# Side-chain swaps in a minibinder against chalcone–flavanone isomerase

A strand phenylalanine, flanked by aliphatic side chains and a charged helix, marks this site on chalcone–flavanone isomerase from Phaseolus vulgaris.

Target sequence: MATAPTITDVQVEFLHFPAVVTSPATAKTYFLGGAGERGLTIEGKFIKFTAIGVYLEDKAVASLATKWKGKPSEELINTLDFYRDIISGPFEKLIRGSKILQLSGTEYSRKVMENCVAHLKSVGTYGDAEAKGIEEFAEAFKKVNFPPGASVFYRQSPDGILGLSFSEDATIPGEEAVVIENKAVSAAVLETMIGEHAVSPDLKRSLASRLPAVLNGGIIV

Starting 90-residue binder: GRPPVTPASRRSARALARRIDRKLAKVEAKIAATWAREGDPKGEPSDAQDEIIGQLLPLLEELLAHPNPEAPAVTDAELRVVDAIWNQFP

Co-folded model of the target and the binder:
Amino acid sequence: MATAPTITDVQVEFLHFPAVVTSPATAKTYFLGGAGERGLTIEGKFIKFTAIGVYLEDKAVASLATKWKGKPSEELINTLDFYRDIISGPFEKLIRGSKILQLSGTEYSRKVMENCVAHLKSVGTYGDAEAKGIEEFAEAFKKVNFPPGASVFYRQSPDGILGLSFSEDATIPGEEAVVIENKAVSAAVLETMIGEHAVSPDLKRSLASRLPAVLNGGIIV
Amino acid sequence: GRPPVTPASRRSARALARRIDRKLAKVEAKIAATWAREGDPKGEPSDAQDEIIGQLLPLLEELLAHPNPEAPAVTDAELRVVDAIWNQFP
């Protein structure tokens, strides 16, 4: 091996996040910007529920480098605009939510939905169209259960599309179960994960620690 | 490595699941009452939410410690308990 890859695979518990994936649904290739767990500390015990991987389209590198190239990880982790540029950037995101503990689709999605609605209300973009998008979101999860290792994939396009797909494992499905066309809703899921009130500080740290090398000239694929 | 599935193992799994479901039903009544007073969980847990979590977590630990934790009766009870815990946090 003449060179080491700039972006590496991530392991969270028994869940493997490859450094690069190709979605059969879009034929696009994405690199792993970061991965982290979501859990709770209760009386000295850490209970891990899920792991989240944020995959970015290759053109995210040029887009983010304009403003963020050369910035150290410690600066990025404390800079809200860095995460806002990821959330709102003109590139596609593929977000993998994989389960460490089993969860029903209804109960898992209820918390995701509540956080999305709270965000949309807080920025004044929650109207009838967004409520309809949230209803479509909720309906998609009604028939899904997540045994350990099962995944939901959120595809956020810069054109305001949120594609949802479900897998019993880490395999990215060739077809999406639901496509929701709403600009505000399409970004809300990632906003709840890495935005100002993020549910996974670990994921935010991972993004800030991994992206500098990529922005400084390292690219996989 | 799973332990062998025996009649005693299946009976033990079903007995545990029934006991857990009875305890969960009592905690679910407290969850509903707390929700009626306080609404959905936000921010730091209230004293009532801490008590609910303190009652739910031992149930999960007991299920995970069963000699056959992959038995259907155990995994079904586990799902109900994990869902309940998940709903106590933002």
């Amino acid at each position: 091996m003449a060179t080491a890859p700039t972006i590496t695979d991530v392991q969270v518990e028994f869940l493997h996040f490859p450094a690069v994936v190709t979605s059969p649904a879009t034929a696009k290739t994405y690199f792993l910007g970061g991965a982290g767990e979501r859990g709770l500390t209760i009386e000295g015990k850490f209970i891990k529920f899920t792991a989240i991987g944020v995959y970015l389209e290759d053109k995210a590198v040029a887009s983010l480098a304009t403003k963020w190239k050369g910035k150290p990880s410690e600066e990025l982790i404390n800079t809200l605009d860095f995460y806002r540029d990821i959330i709102s950037g003109p590139f596609e995101k593929l977000i993998r939510g994989s389960k460490i503990l089993q969860l029903s689709g209804t109960e898992y999605s209820r918390k995701v939905m509540e956080n999305c609605v709270a965000h949309l209300k807080s920025v004044g973009t929650y109207g009838d169209a967004e409520a309809k998008g949230i209803e479509e979101f909720a309906e998609a999860f009604k028939k899904v259960n997540f045994p350990p290792g099962a995944s939901v994939f959120y595809r956020q396009s810069p054109d305001g599309i949120l594609g949802l797909s479900f897998s019993e494992d880490a395999t990215i499905p060739g077809e999406e179960a639901v496509v929701i066309e709403n600009k505000a809703v399409s970004a809300a899921v990632l906003e709840t994960m890495i935005g100002e009130h993020a549910v996974s500080p670990d994921l935010k740290r991972s993004l800030a620690s991994r992206l500098p090398a990529v922005l400084n000239g390292g690219i996989i694929v | 490595g799973r332990p062998p599935v025996t009649p005693a193992s299946r009976r033990s799994a079903r007995a545990l699941a029934r006991r857990i479901d009875r305890k969960l039903a009592k905690v679910e009544a407290k969850i509903a009452a707390t929700w009626a007073r306080e609404g959905d969980p936000k921010g730091e847990p209230s004293d009532a939410q801490d008590e609910i979590i303190g009652q739910l977590l031992p149930l999960l630990e007991e299920l995970l410690a069963h000699p056959n934790p992959e038995a259907p009766a155990v995994t079904d009870a586990e799902l109900r308990v994990v869902d309940a815990i998940w709903n106590q946090f933002p």

The binder's third helix lies against that phenylalanine, target F49. All structures and binding effects are computed, and none has been tested experimentally. Each mutant is built on the running best, initially the starting binder.

## N87H

Binder N87, in helix 3, hydrogen-bonds to target E107 and R110. The modeled complex suggests that N87H leaves binding about the same, and it is not kept. Histidine retains both partners, which may explain the tolerance.

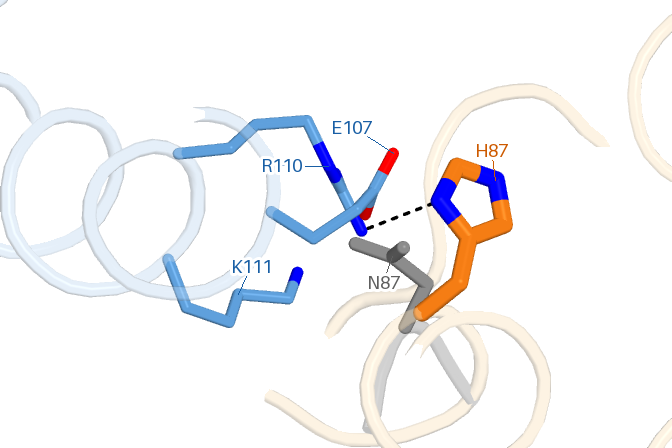
N87H beside target E107, R110 and K111, with the old side chain gray, the new one orange and target residues blue. Throughout, dashed lines are the polar contacts of just the one model drawn; a bond that most other predictions lack is treated as absent in the text.

## N87S and F89L

This mutant replaces N87 and the binder's loop residue F89, which touches target L40, I42 and K111. Relative to the running best, the predicted interaction is probably weaker, and the pair is dropped. The binder shifts, and neither new residue holds a steady contact.

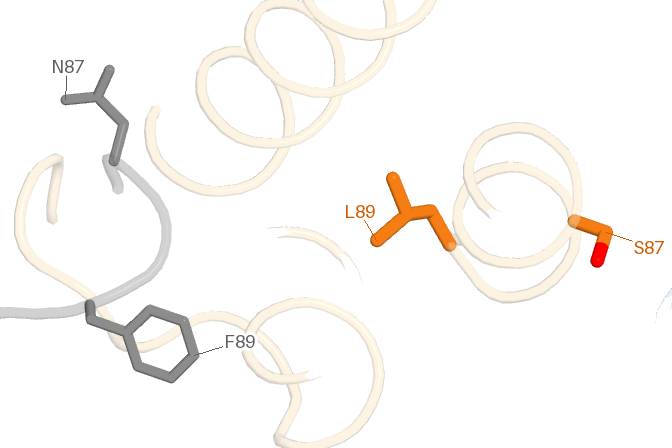
F89L and N87S, with the old binder overlaid on the new pose.

## T75R

Binder T75, in helix 3, hydrogen-bonds through its backbone to target Q102. T75R is predicted to enhance affinity and joins the running best. Arginine makes the same bond, so the local contacts do not explain the gain.

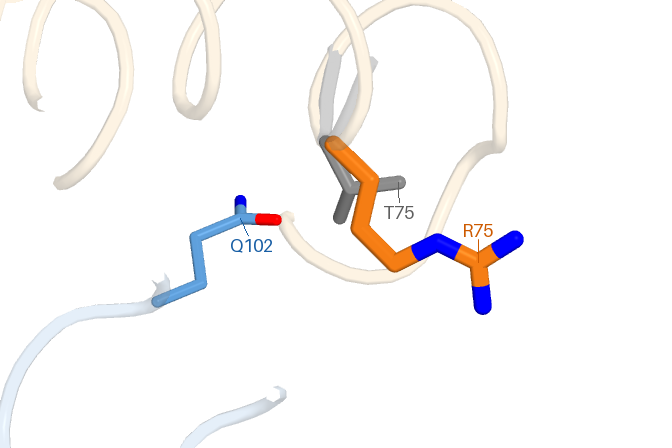
T75R beside target Q102.

## E61R, V82A and P90Q

Binder E61 (helix 2) pairs with target K45, V82 (helix 3) rests on target F49, L101 and L103, and the terminal P90 backbone bonds to target R38. With these swaps, the binder is expected to bind much as before, and none is kept. R61 faces a like charge, while A82 and Q90 only graze the target. Added contacts from binder W86 and F89 may compensate.

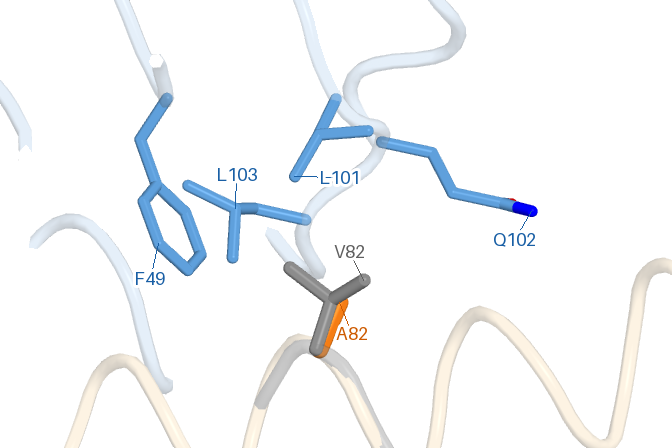
V82A beside target F49, L101, Q102 and L103.

## I53M and P90Q

P90Q now accompanies a swap of helix 2 residue I53, which touches target I42. Compared with the running best, computed affinity is essentially unchanged, and both are set aside. M53 also reaches target L40, while Q90 loses the bond to target R38.

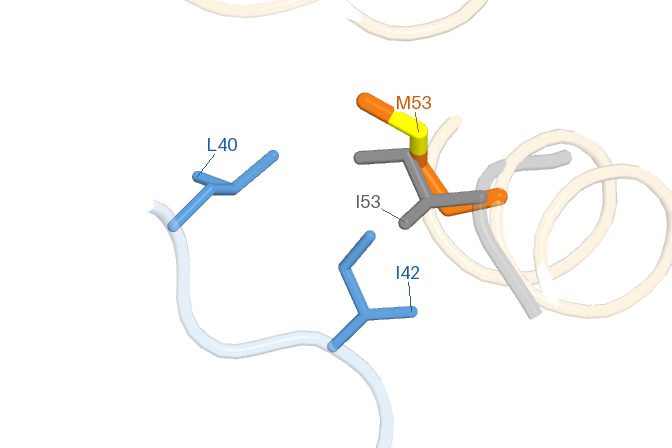
I53M beside target L40 and I42.

## V82H, I85Y and F89E

Binder V82 and its helix neighbor I85 meet target F49, while F89 lies against target L40. The model suggests that these swaps loosen binding, so the running best stands. H82 bonds to the target Q102 backbone, Y85 spreads over the hydrophobic strands, and E89 forms a salt bridge with target R38. Burying polar groups may cost more than these contacts return.

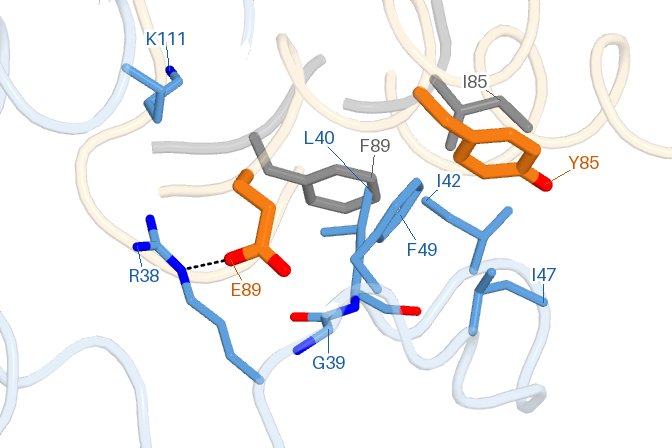
F89E and I85Y among target R38, L40, I42, I47 and F49.

## W86E

Binder W86, in helix 3, nestles among target R38, F49, L103, Y108 and K111 and bonds to the E107 backbone. W86E makes the predicted interaction far weaker and is discarded. Glutamate pairs with R38 but loses Y108 and the E107 bond, suggesting that a salt bridge cannot replace the large ring.

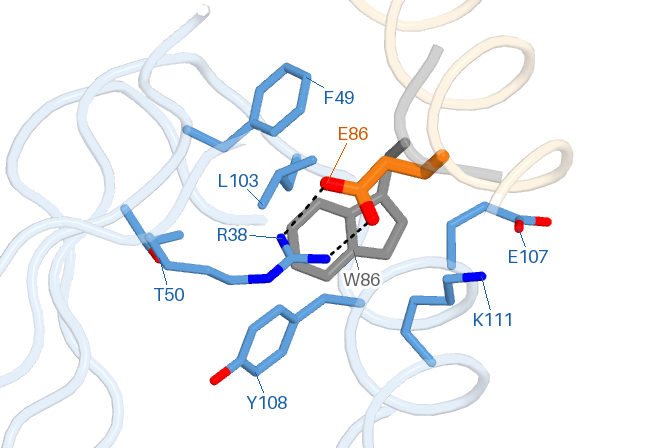
W86E among target R38, F49, L103, E107, Y108 and K111.

## R75M and L79M

In helix 3, binder R75 bonds to target Q102, and L79 lies along target Q102, L103 and S104. The mutant is roughly affinity-neutral in the model and is not adopted. M75 keeps the backbone bond, and M79 adds target N145. A charge at position 75 thus appears dispensable, at least alongside M79.

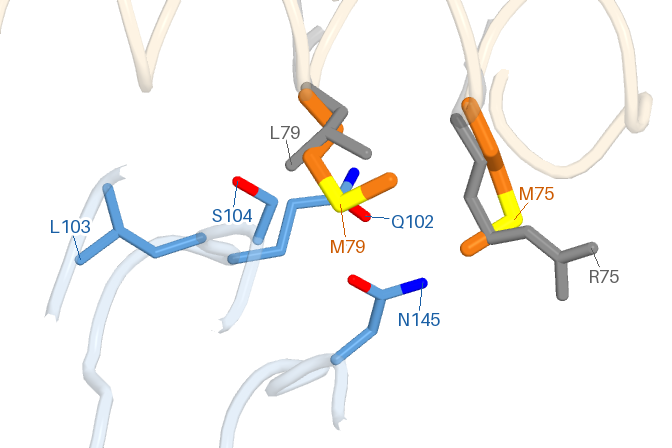
L79M and R75M beside target Q102, L103, S104 and N145.

## E78N, L79M and W86M

Binder E78, also in helix 3, hydrogen-bonds to target Q102, L79 lines the same target loop, and W86 fills the pocket beside target F49. This mutant is expected to bind far less readily and is dropped. No reliable pose emerges, so contacts cannot be assigned. Given W86E, losing tryptophan is a plausible cause, though E78N may contribute.

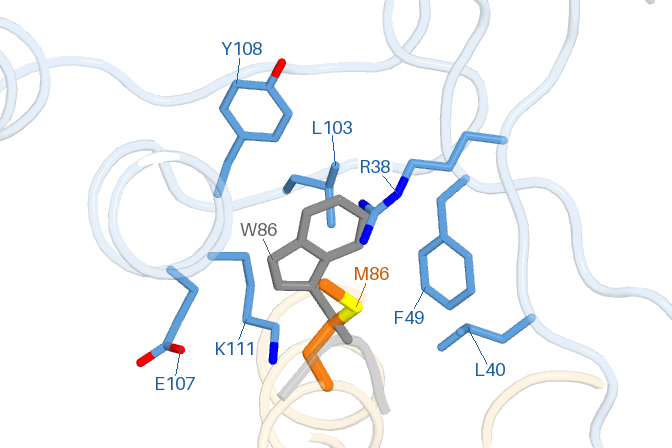
W86M with target R38, F49, L103, Y108 and K111.

## W35R, D40P and F89L

Binder W35 (helix 1) and D40 (loop) have no stable target contact, while F89 touches target L40 and K111. The mutant shows a large gain in predicted affinity and becomes the running best. R35 forms a salt bridge with target E114, and P40 rests against the same glutamate. L89 fits against target R38, G39, L40 and F49. The new hold on E114 probably helps, but the swaps are not separated here, and the earlier mutant containing F89L brings no gain.

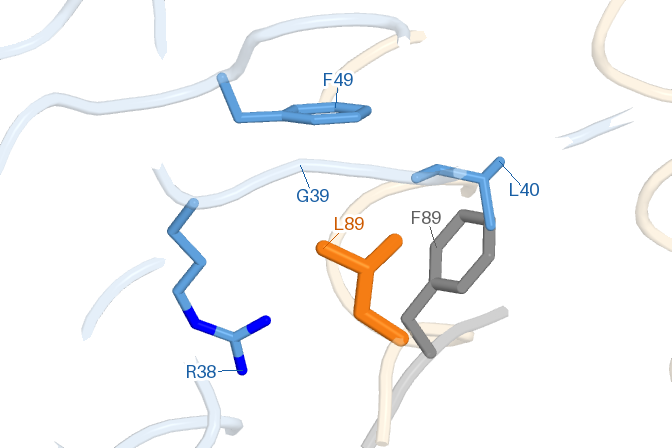
F89L beside target R38, G39, L40 and F49.

## N87S

Binder N87 now bonds to the side chain and backbone of target E107. The modeled complex suggests that N87S hardly changes binding, so asparagine stays. Serine only brushes target E107 and K111, implying that those bonds add little.

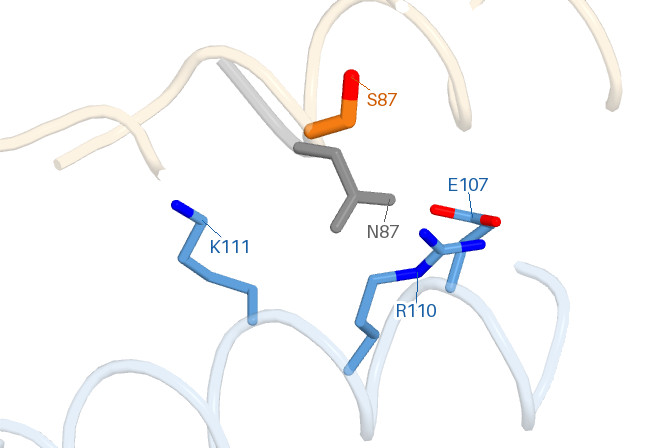
N87S beside target E107, R110 and K111.

## L79M, V82A and N87A

Binder L79 and V82 line the target loop around L103, and N87 bonds to target E107. The predicted interaction is neither clearly stronger nor weaker, and the running best is retained. M79 again reaches target N145, A82 makes only glancing contact, and the A87 backbone bonds to target K111. These positions appear tolerant of modest swaps.

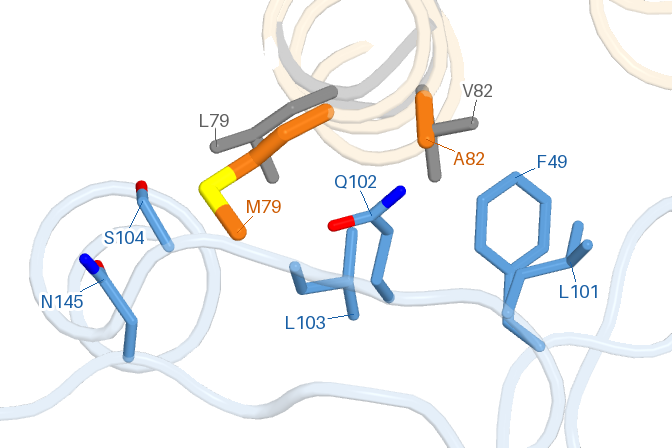
L79M and V82A beside target F49, L101 to S104, and N145.

## P45Y and L64Q

Neither binder P45 (loop) nor L64 (helix 2) consistently touches the target. The pair slightly enhances computed affinity and is carried forward. Y45 settles against target L40, while Q64 skims target L101. Covering the leucine may supply the gain, though neither swap is tried alone.

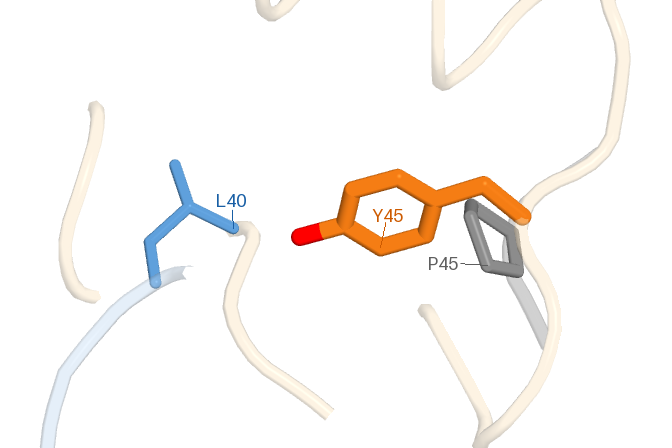
P45Y beside target L40.

## D83R, I85F and P90V

Binder D83, in helix 3, hydrogen-bonds to the backbone and side chain of target S104; I85 and P90 contact target F49 and R38, respectively. The mutant is expected to bind much less readily and is rejected. F85 widens its hydrophobic contacts and V90 keeps the backbone bond, but R83 loses S104 and approaches the positive target R110. That makes D83R the likeliest cause, without isolating it.

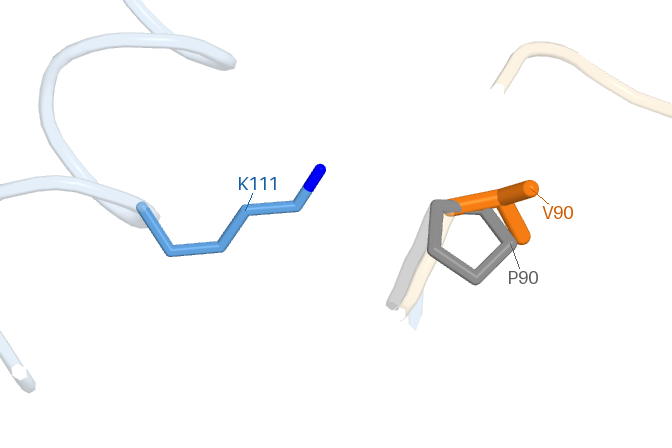
P90V beside target K111.

## L79Y, D83H and W86F

Binder L79 and D83 both meet target S104, and W86 bonds to the backbones of target E107 and Y108. Against the running best, the mutant shows a large loss of predicted affinity and is dropped. Y79 touches only target Q102, H83 keeps just the backbone bond to S104, and F86 lacks tryptophan's hydrogen-bond donor. The contacts with target E114 also disappear, so several losses may combine.

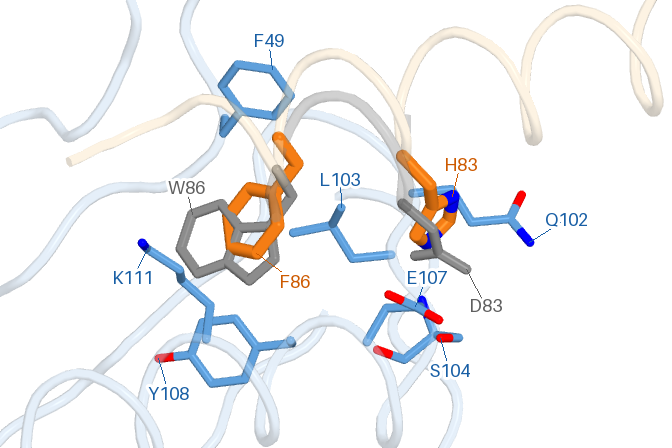
W86F and D83H among target F49, L103, S104, E107, Y108 and K111.

## R35Y

Binder R35 pairs with target E114 while sitting near the like-charged target K111. The model suggests that R35Y loosens binding, so arginine stays. Tyrosine scarcely reaches E114, and binder P40 loses its contact there too, supporting a role for the salt bridge.

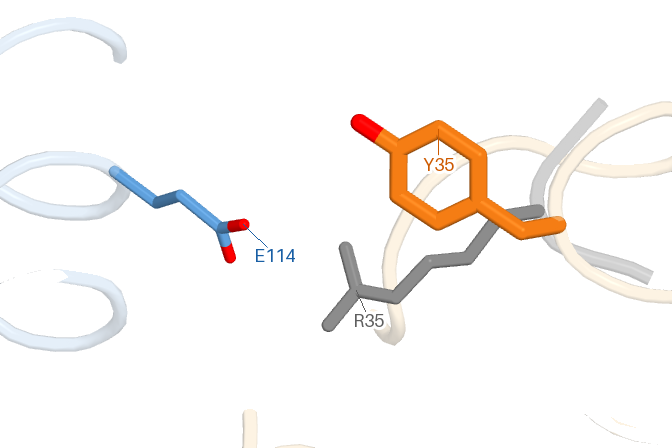
R35Y beside target E114.

## The overall best and what the target favors

The best design carries W35R, D40P, P45Y, L64Q, T75R and F89L, and its predicted binding is far better than that of the starting binder.

Final sequence: GRPPVTPASRRSARALARRIDRKLAKVEAKIAATRAREGPPKGEYSDAQDEIIGQLLPLLEELQAHPNPEAPAVRDAELRVVDAIWNQLP

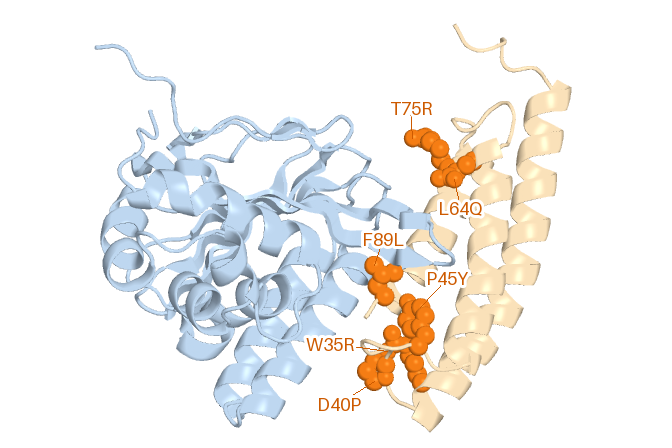
The final complex, with the target pale blue, the binder pale orange and side chains that differ from the start as orange spheres.

The predictions favor an interface carried by binder helix 3, with tryptophan at 86 between target F49 and Y108 and, less certainly, aspartate at 83 bonding to target S104. They also favor arginine at binder position 35, opposite target E114. Binder P40, Y45 and L89 add packing, although their support comes from combined swaps. Arginine outperforms threonine at 75 for unclear reasons.

Binder position 87 accepts histidine, serine or alanine, and positions 79 and 82 tolerate modest nonpolar swaps. The predictions disfavor replacing W86 or R35. They also disfavor combinations that put a bulky or positive residue at 83, or polar groups at 82, 85 and 89 against the target's hydrophobic surface, even when new contacts form.